Client: The target is a thioesterase II family protein from Paenibacillus: MINTKLFCIPYAGASATIFNKWKRMNKDIGIVPIELKGRGSRMREPLYKTLKEAVDDVYLRIIDQIDAHSEYSLFGHSMGGLIVFELVHRIINEKIKMPQKIFISGCTCPRERENKQVHLLPKELFFNKIFELGGTDALVFENDELTDLFGPILRADYKITEEYVANNHRKIKSDLFILYGDSDMGSKGEKLINWKNETSGHCDFQKFEGGHFFIIDQEAEVLNYINSILVASNSIK

The starting nanobody is: QVQLQESGGGLVQAGGSLRLSCAASGSDLTDIVVGWYRQAPGKQREFVAISYGDLTKYAGSVKGRFTISRDNAKNTVYLQMNSLEPEDTAVYYCNVFEANKLYWGQGTQVTVSA

The predicted pose of the binder on its target:
Amino acid sequence: MINTKLFCIPYAGASATIFNKWKRMNKDIGIVPIELKGRGSRMREPLYKTLKEAVDDVYLRIIDQIDAHSEYSLFGHSMGGLIVFELVHRIINEKIKMPQKIFISGCTCPRERENKQVHLLPKELFFNKIFELGGTDALVFENDELTDLFGPILRADYKITEEYVANNHRKIKSDLFILYGDSDMGSKGEKLINWKNETSGHCDFQKFEGGHFFIIDQEAEVLNYINSILVASNSIK
Amino acid sequence: QVQLQESGGGLVQAGGSLRLSCAASGSDLTDIVVGWYRQAPGKQREFVAISYGDLTKYAGSVKGRFTISRDNAKNTVYLQMNSLEPEDTAVYYCNVFEANKLYWGQGTQVTVSA
Repeated sequence: MINTKLFCIPYAGASATIFNKWKRMNKDIGIVPIELKGRGSRMREPLYKTLKEAVDDVYLRIIDQIDAHSEYSLFGHSMGGLIVFELVHRIINEKIKMPQKIFISGCTCPRERENKQVHLLPKELFFNKIFELGGTDALVFENDELTDLFGPILRADYKITEEYVANNHRKIKSDLFILYGDSDMGSKGEKLINWKNETSGHCDFQKFEGGHFFIIDQEAEVLNYINSILVASNSIK
Repeated sequence: QVQLQESGGGLVQAGGSLRLSCAASGSDLTDIVVGWYRQAPGKQREFVAISYGDLTKYAGSVKGRFTISRDNAKNTVYLQMNSLEPEDTAVYYCNVFEANKLYWGQGTQVTVSA
């Protein structure tokens, strides 16, 4: 029996199809991948110009799926984690039913973000920076057809992420679950720990083996962790 | 595990036609990038065709002669090859790009005789 929905927001450059395995592997949670503009089934829609546009679009895609009689939770990785964070504040401001659990994966705390401008780099240097994150086959970057196809998507997503400036939000009251890779440089020290300052609820940190894309390389472990949180919660009145 | 299995290769005379198939398991091909590449002996693997959603692209050397298509219900990608030339002789590979990873089939041999 599916007791809750988990809305899943992908990372920069990715389609919601990265969560298709989650749907097949998990029968206990209603996995709901959220496709973003300019990719996948929405390829013909214009790419976002600001993170706010992405948040507004995701809000519209989930709002009609939130009902008073069932629980829902949010998951986002990297850029998707930042979208989830701002989405929660949009939900608070709209006085909509709050998510039961909030999962933020591979994402630097919003107030600790560095002013990087990777999105401005020439093509070769841009893809070199993406390759340095790990988790992407090297042959992808030697393939002009793939780089021409995904380059604009990646660059637009990096732009909105890098130009984002944290808003002065009040603390969230929901529990916050931070997933991170032990080799991901963006999840070190204050970039990671200061997530606890964003909620008055519980803030738990879960380490996984790997770099920035541990979500792909440790897929089963990630999903098992999420299940342990959401299934146990649904068992308790 | 994503697994890809090509079929439909063989020997054909110049001017003939072949249809290659690539059956996928472990991945749903809907809305992901699928493609065909080829490798002649002693050469590097080269691009033939790519499909992503309703977008398709072809290498200049095959444009107008080859058509990539897919049947999402059968989770299968096709390459229709018409007006074959001896220069099209190669091992043909399908591939899938999903979640930052490239997955390749084992390939199917196409030989075009004069």

Consultant: All structures and binding outcomes here are computed predictions, not measurements.

Client: Numbering sequentially along each chain, the first round makes the binder swaps Y52->I in CDR2 and N100->K in CDR3. What happens?

Consultant: The pair is predicted to impair binding severely. Binder Y52 hydrogen-bonds to the backbone of target G40 and lies against G40, M43, L149 and F150, whereas the shorter isoleucine reaches only L149. Binder K100 keeps the hydrogen bonds to target T136 and the D137 backbone and adds packing, but loses the hydrogen bond to target Y11. Next door, binder K101 loses its salt bridge to target D217. Either swap could be responsible, and the starting design remains the incumbent.

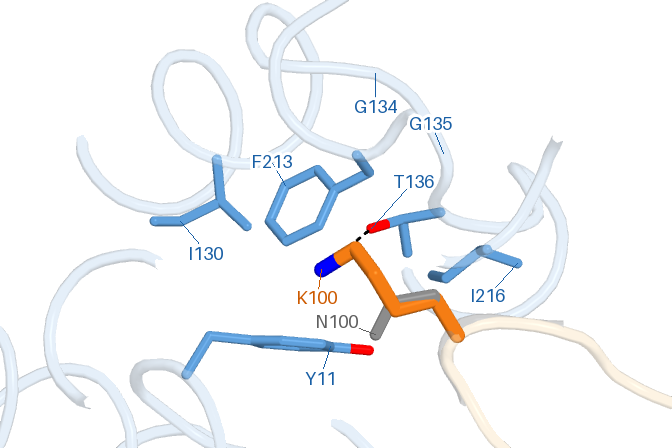
Binder N100->K, with the old side chain gray, the new one orange, and target residues including Y11, T136, F213 and I216 blue. Dashes in these pictures mark polar contacts in a single prediction; the text goes by what most predictions agree on, which may be fewer bonds.

Client: What about D31->L in CDR1 with K57->Y in CDR2?

Consultant: Together they are expected to reduce affinity, so neither is kept. Binder D31 rests against target G40 and S41, while leucine touches only S41. Binder K57 just grazes target D148, and tyrosine finds no stable partner. Packing also shifts elsewhere, with target L146 meeting binder I50 in place of F97. Plausibly, trading charged side chains for greasier ones brings little when the target does not bury them.

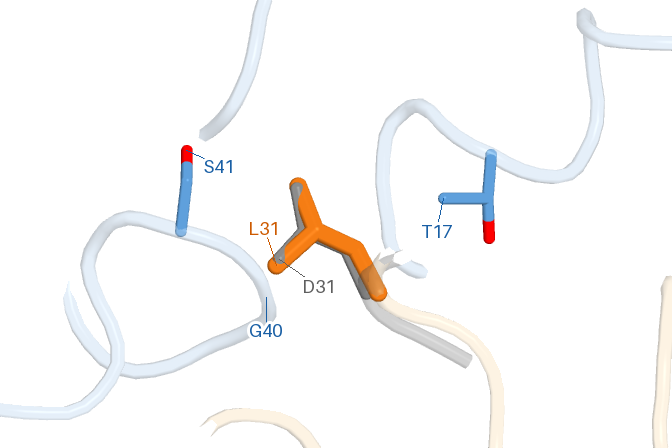
Binder D31->L beside target T17, G40 and S41.

Client: How do F97->I and A99->M, both in CDR3, fare?

Consultant: This round is predicted to impair binding greatly, and the incumbent stays. Binder F97 sits on a hydrophobic patch formed by target V140, L146 and F150, while binder A99 fits against target I18 and I216. The variant cannot be placed reliably, so its contacts are unknown. Isoleucine may underfill the patch, or methionine may crowd a spot suited to alanine.

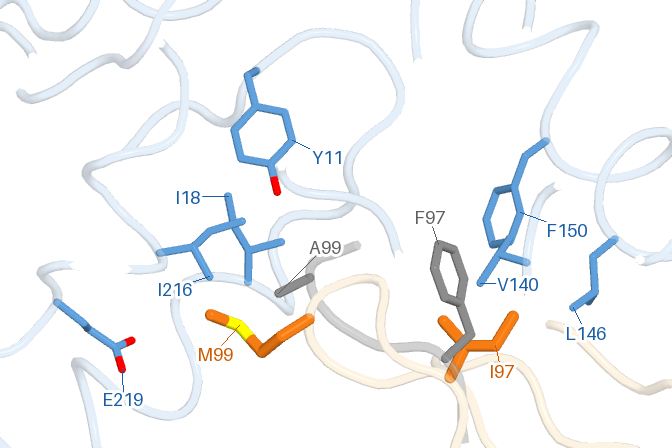
Binder F97->I and A99->M with target I18, V140, L146, F150 and I216.

Client: And G26->Q in CDR1 with D54->Y in CDR2?

Consultant: Predicted binding is essentially unchanged, and the swaps are not adopted. Binder position 26 hydrogen-bonds to target R24 through its backbone, which glutamine does just as glycine did. At binder position 54, tyrosine gives up the salt bridge to target R44 but still lies against that residue and also reaches M43. The added packing may offset the lost charge pairing.

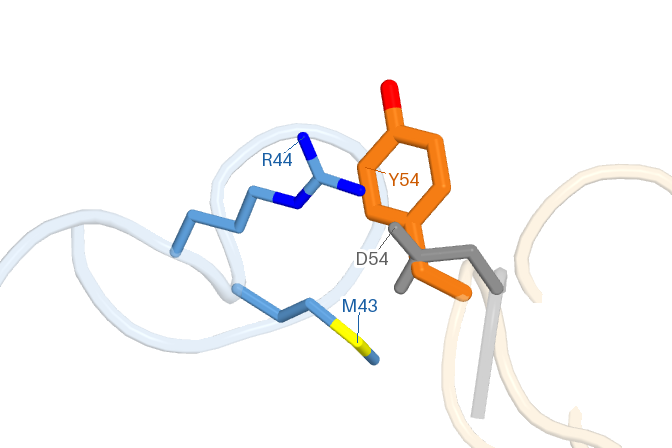
Binder D54->Y near target M43 and R44.

Client: The next round combines D54->Q with F97->W. What is the result?

Consultant: It is expected to reduce affinity sharply, so both are dropped. No trustworthy bound arrangement emerges to show why. Neutral glutamine cannot form the salt bridge to target R44, and tryptophan may be too bulky for the patch at target V140, L146 and F150. Since the previous round tolerates losing that bridge, tryptophan is the likelier cause, though it is not tested alone.

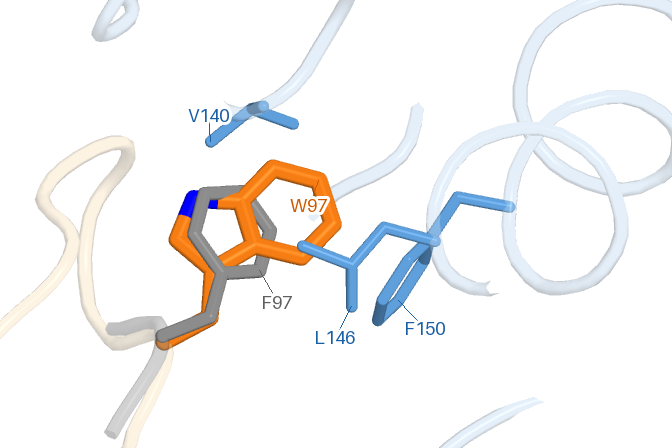
Binder F97->W with target V140, L146 and F150.

Client: What comes of S27->E in CDR1 and I50->T in CDR2?

Consultant: These swaps are predicted to improve binding, and both enter the new incumbent. Binder S27 only brushes target R24, whereas the longer, negatively charged glutamate forms a salt bridge with it. Binder I50 has marginal contact with target E145 and L146, and threonine has nothing consistent. Meanwhile, binder E98 now settles against target T17, hydrogen-bonding to it and to the I18 backbone. The new charge pair is an attractive explanation, but the swaps' contributions cannot be separated.

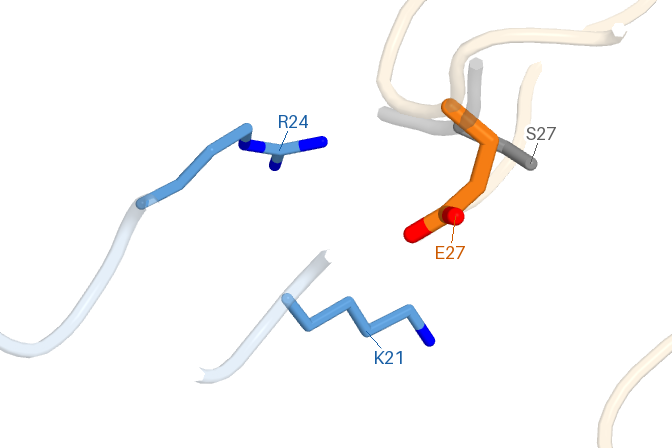
Binder S27->E near target K21 and R24.

Client: From that incumbent, what do E27->S and Y52->E do?

Consultant: They are predicted to impair binding heavily and are discarded. The complex is too uncertain for its contacts to be read. Serine cannot keep the salt bridge to target R24, and glutamate puts a charge where the tyrosine ring meets the nonpolar target residues M43, L149 and F150. The starting design docks with serine at 27, so I suspect mainly Y52->E, though that is an inference.

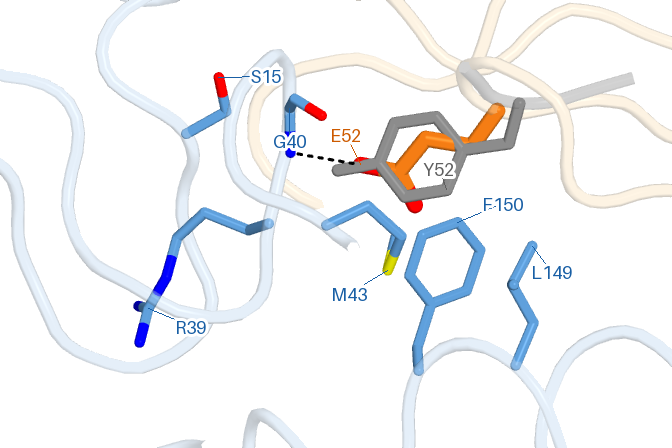
Binder Y52->E among target R39, G40, M43, L149 and F150.

Client: How about V33->N in CDR1, on its own?

Consultant: That swap is expected to enhance affinity, so N33 joins E27 and T50 in the incumbent. Valine touches target L149 and F150, while asparagine keeps only F150. In the binder framework, Y37 now nestles against target N143, its hydrogen-bond partner, and binder K57 in CDR2 loses packing against target E145. Asparagine shows no new hydrogen bond to the target, so the contacts do not readily explain the gain.

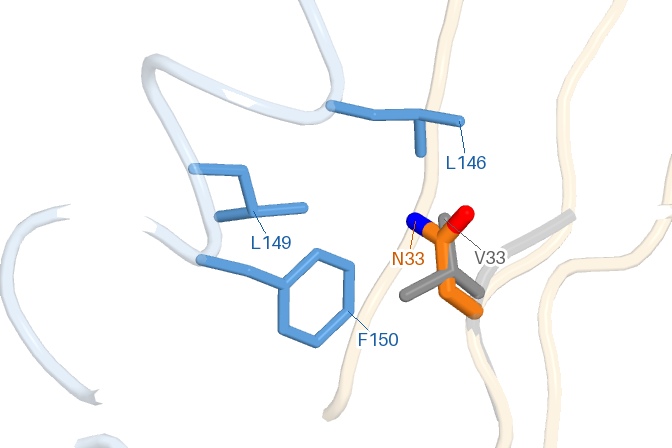
Binder V33->N beside target L146, L149 and F150.

Client: What does Y52->M do by itself?

Consultant: Methionine is expected to reduce affinity by a wide margin, so tyrosine stays. In the incumbent, binder Y52 spans target R39, G40, M43, L149 and F150 and hydrogen-bonds to the G40 backbone. Methionine retains only M43 and L149. Binder N33 also leaves target F150, and binder Y37 lets go of target N143. This isolated swap suggests that hydrophobicity is not enough: tyrosine offers a broad ring for the nonpolar surface and a hydroxyl for the neighbouring loop.

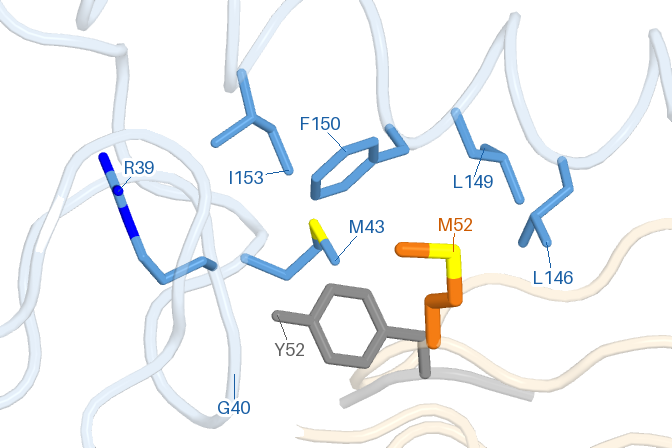
Binder Y52->M with target R39, G40, M43, L149 and F150.

Client: And K101->N in CDR3?

Consultant: It is predicted to impair binding strongly, leaving the incumbent in place. Binder K101 forms a salt bridge with target D217 and a hydrogen bond to the backbone of target G135. Asparagine loses both and merely skims target I216. Binder N100 picks up a hydrogen bond to the G135 backbone, but binder K57 loses a salt bridge to target E145, and binder F97 slips off target L146. Lysine's reach and positive charge probably both matter here.

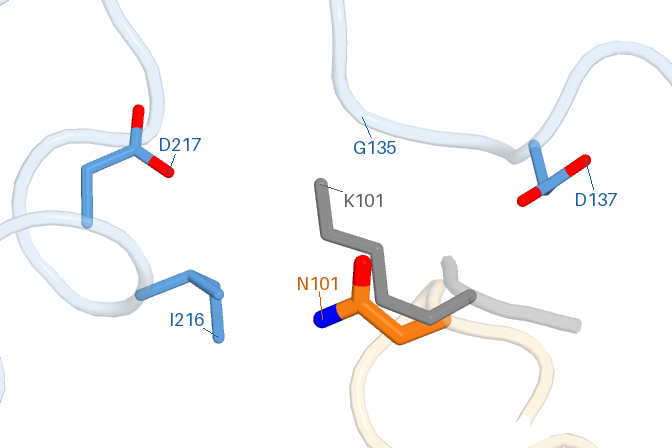
Binder K101->N near target G135, D137, I216 and D217.

Client: What follows from L55->Y in CDR2 plus E98->D in CDR3?

Consultant: Expected affinity stays about level, and neither swap is carried forward. Tyrosine turns the glancing contact of binder L55 with target M43 and L149 into real packing. The shorter aspartate at binder position 98 still hydrogen-bonds to target T17, but loses the packing there and the bond to the I18 backbone. A gain and a loss may cancel, or both may be minor.

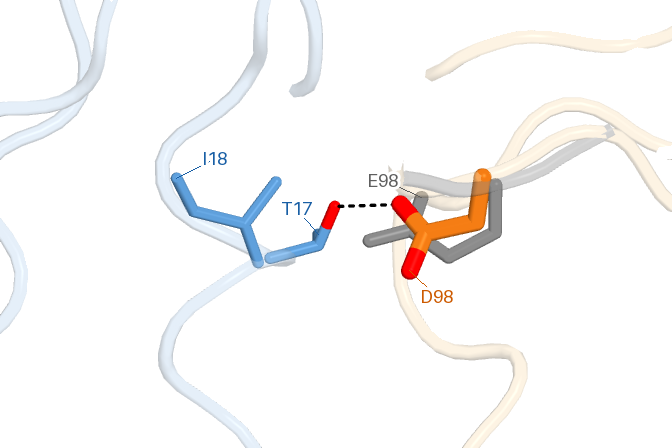
Binder E98->D beside target T17 and I18.

Client: Another round pairs F97->I with K101->H. How does it go?

Consultant: The combination is expected to reduce affinity substantially and is set aside. Isoleucine still meets target L146 and F150 but no longer reaches V140. Histidine, shorter than lysine and mostly neutral, loses the links to target G135 and D217 and hardly engages D137 and I216. That echoes K101->N, so the histidine could account for much of the loss, leaving the cost of F97->I uncertain.

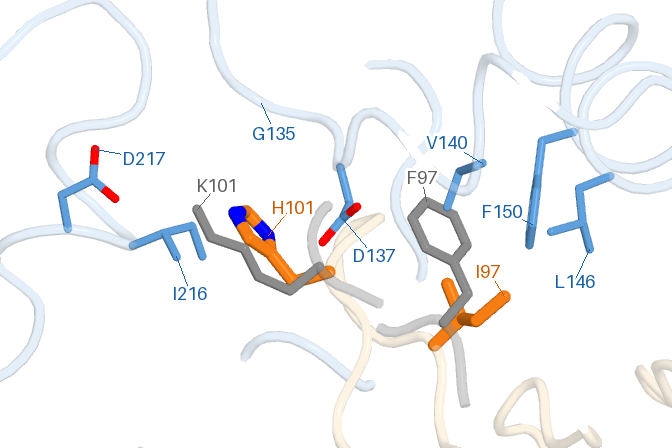
Binder F97->I and K101->H with target G135, V140, L146, F150 and D217.

Client: What about I32->L in CDR1?

Consultant: Leucine is predicted to impair binding severely, so the incumbent keeps isoleucine. Both side chains rest on target T17, and that contact alone does not explain the result. The visible losses lie elsewhere: binder E98 gives up its hydrogen bond and packing with T17, and binder K57 its salt bridge with target E145. Isoleucine's branch near the backbone may help position the surrounding loops.

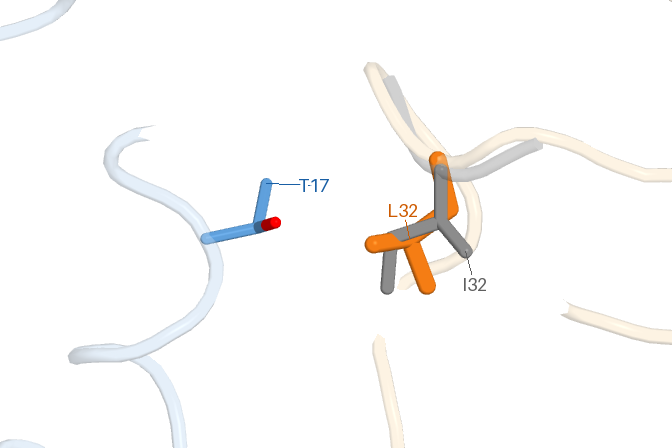
Binder I32->L next to target T17.

Client: And I32->Y together with Y52->P?

Consultant: This pair is expected to reduce affinity greatly, and neither is retained. Binder Y32 stays on target T17 and adds packing and a hydrogen bond with target N20. Proline at binder position 52 touches target M43, L149 and F150 but loses R39 and G40, including the backbone hydrogen bond. Binder Y37 again parts from target N143. The pattern resembles Y52->M, although proline's backbone constraint or the bulk at position 32 could also contribute.

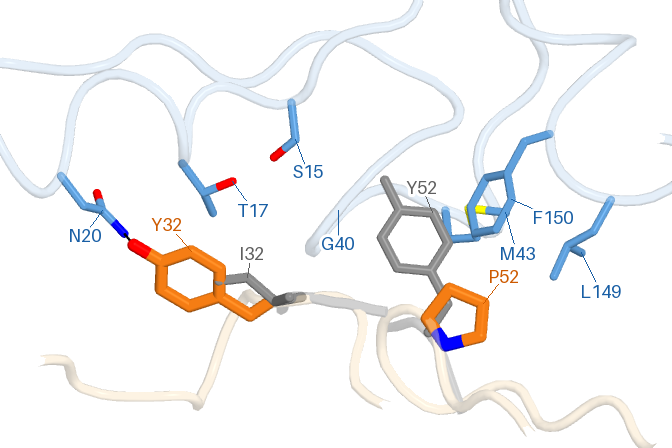
Binder Y52->P and I32->Y with target T17, N20, G40, M43, L149 and F150.

Client: Which design comes out best overall?

Consultant: The incumbent carrying S27->E, V33->N and I50->T. Together these are predicted to improve binding over the start, and the interface is modelled with confidence. Its sequence is: QVQLQESGGGLVQAGGSLRLSCAASGEDLTDINVGWYRQAPGKQREFVATSYGDLTKYAGSVKGRFTISRDNAKNTVYLQMNSLEPEDTAVYYCNVFEANKLYWGQGTQVTVSA

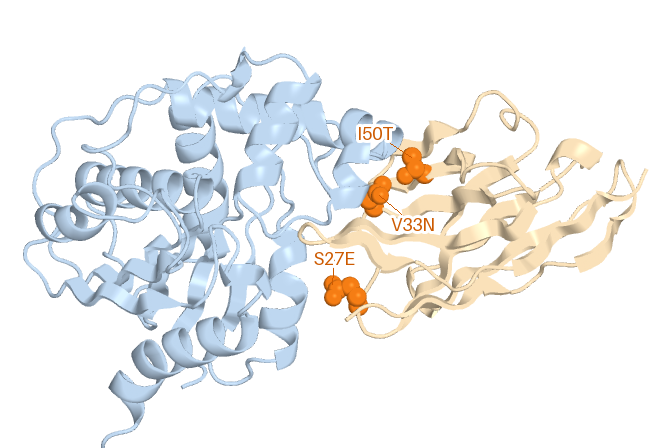
The whole final complex, with the target pale blue, the binder pale orange, and binder E27, N33 and T50 as orange spheres.

Client: So what does this target want from a binder?

Consultant: The predictions favor aromatic side chains on the target's hydrophobic surface around L146, L149 and F150, surrounded by well-matched polar contacts. Single swaps give the clearest support. They favor tyrosine at binder position 52, linking that surface to the target G40 backbone, and lysine at 101, reaching target G135 and D217. They also favor isoleucine over leucine at binder position 32, and asparagine over valine at 33.

Paired swaps suggest, less firmly, keeping binder F97 on the hydrophobic patch, a small A99 beside target I216, N100 bonded to target Y11 and T136, and an acidic E27 facing target R24, accompanied by binder T50. Binder positions 26, 54, 55 and 98 look more tolerant in the combinations tried.

The predictions argue against removing the binder's Y52 ring and hydroxyl, shortening or neutralizing K101, and probably resizing F97. They also caution against trusting a swap just because it looks conservative or adds contacts, since interactions elsewhere on the interface can give way.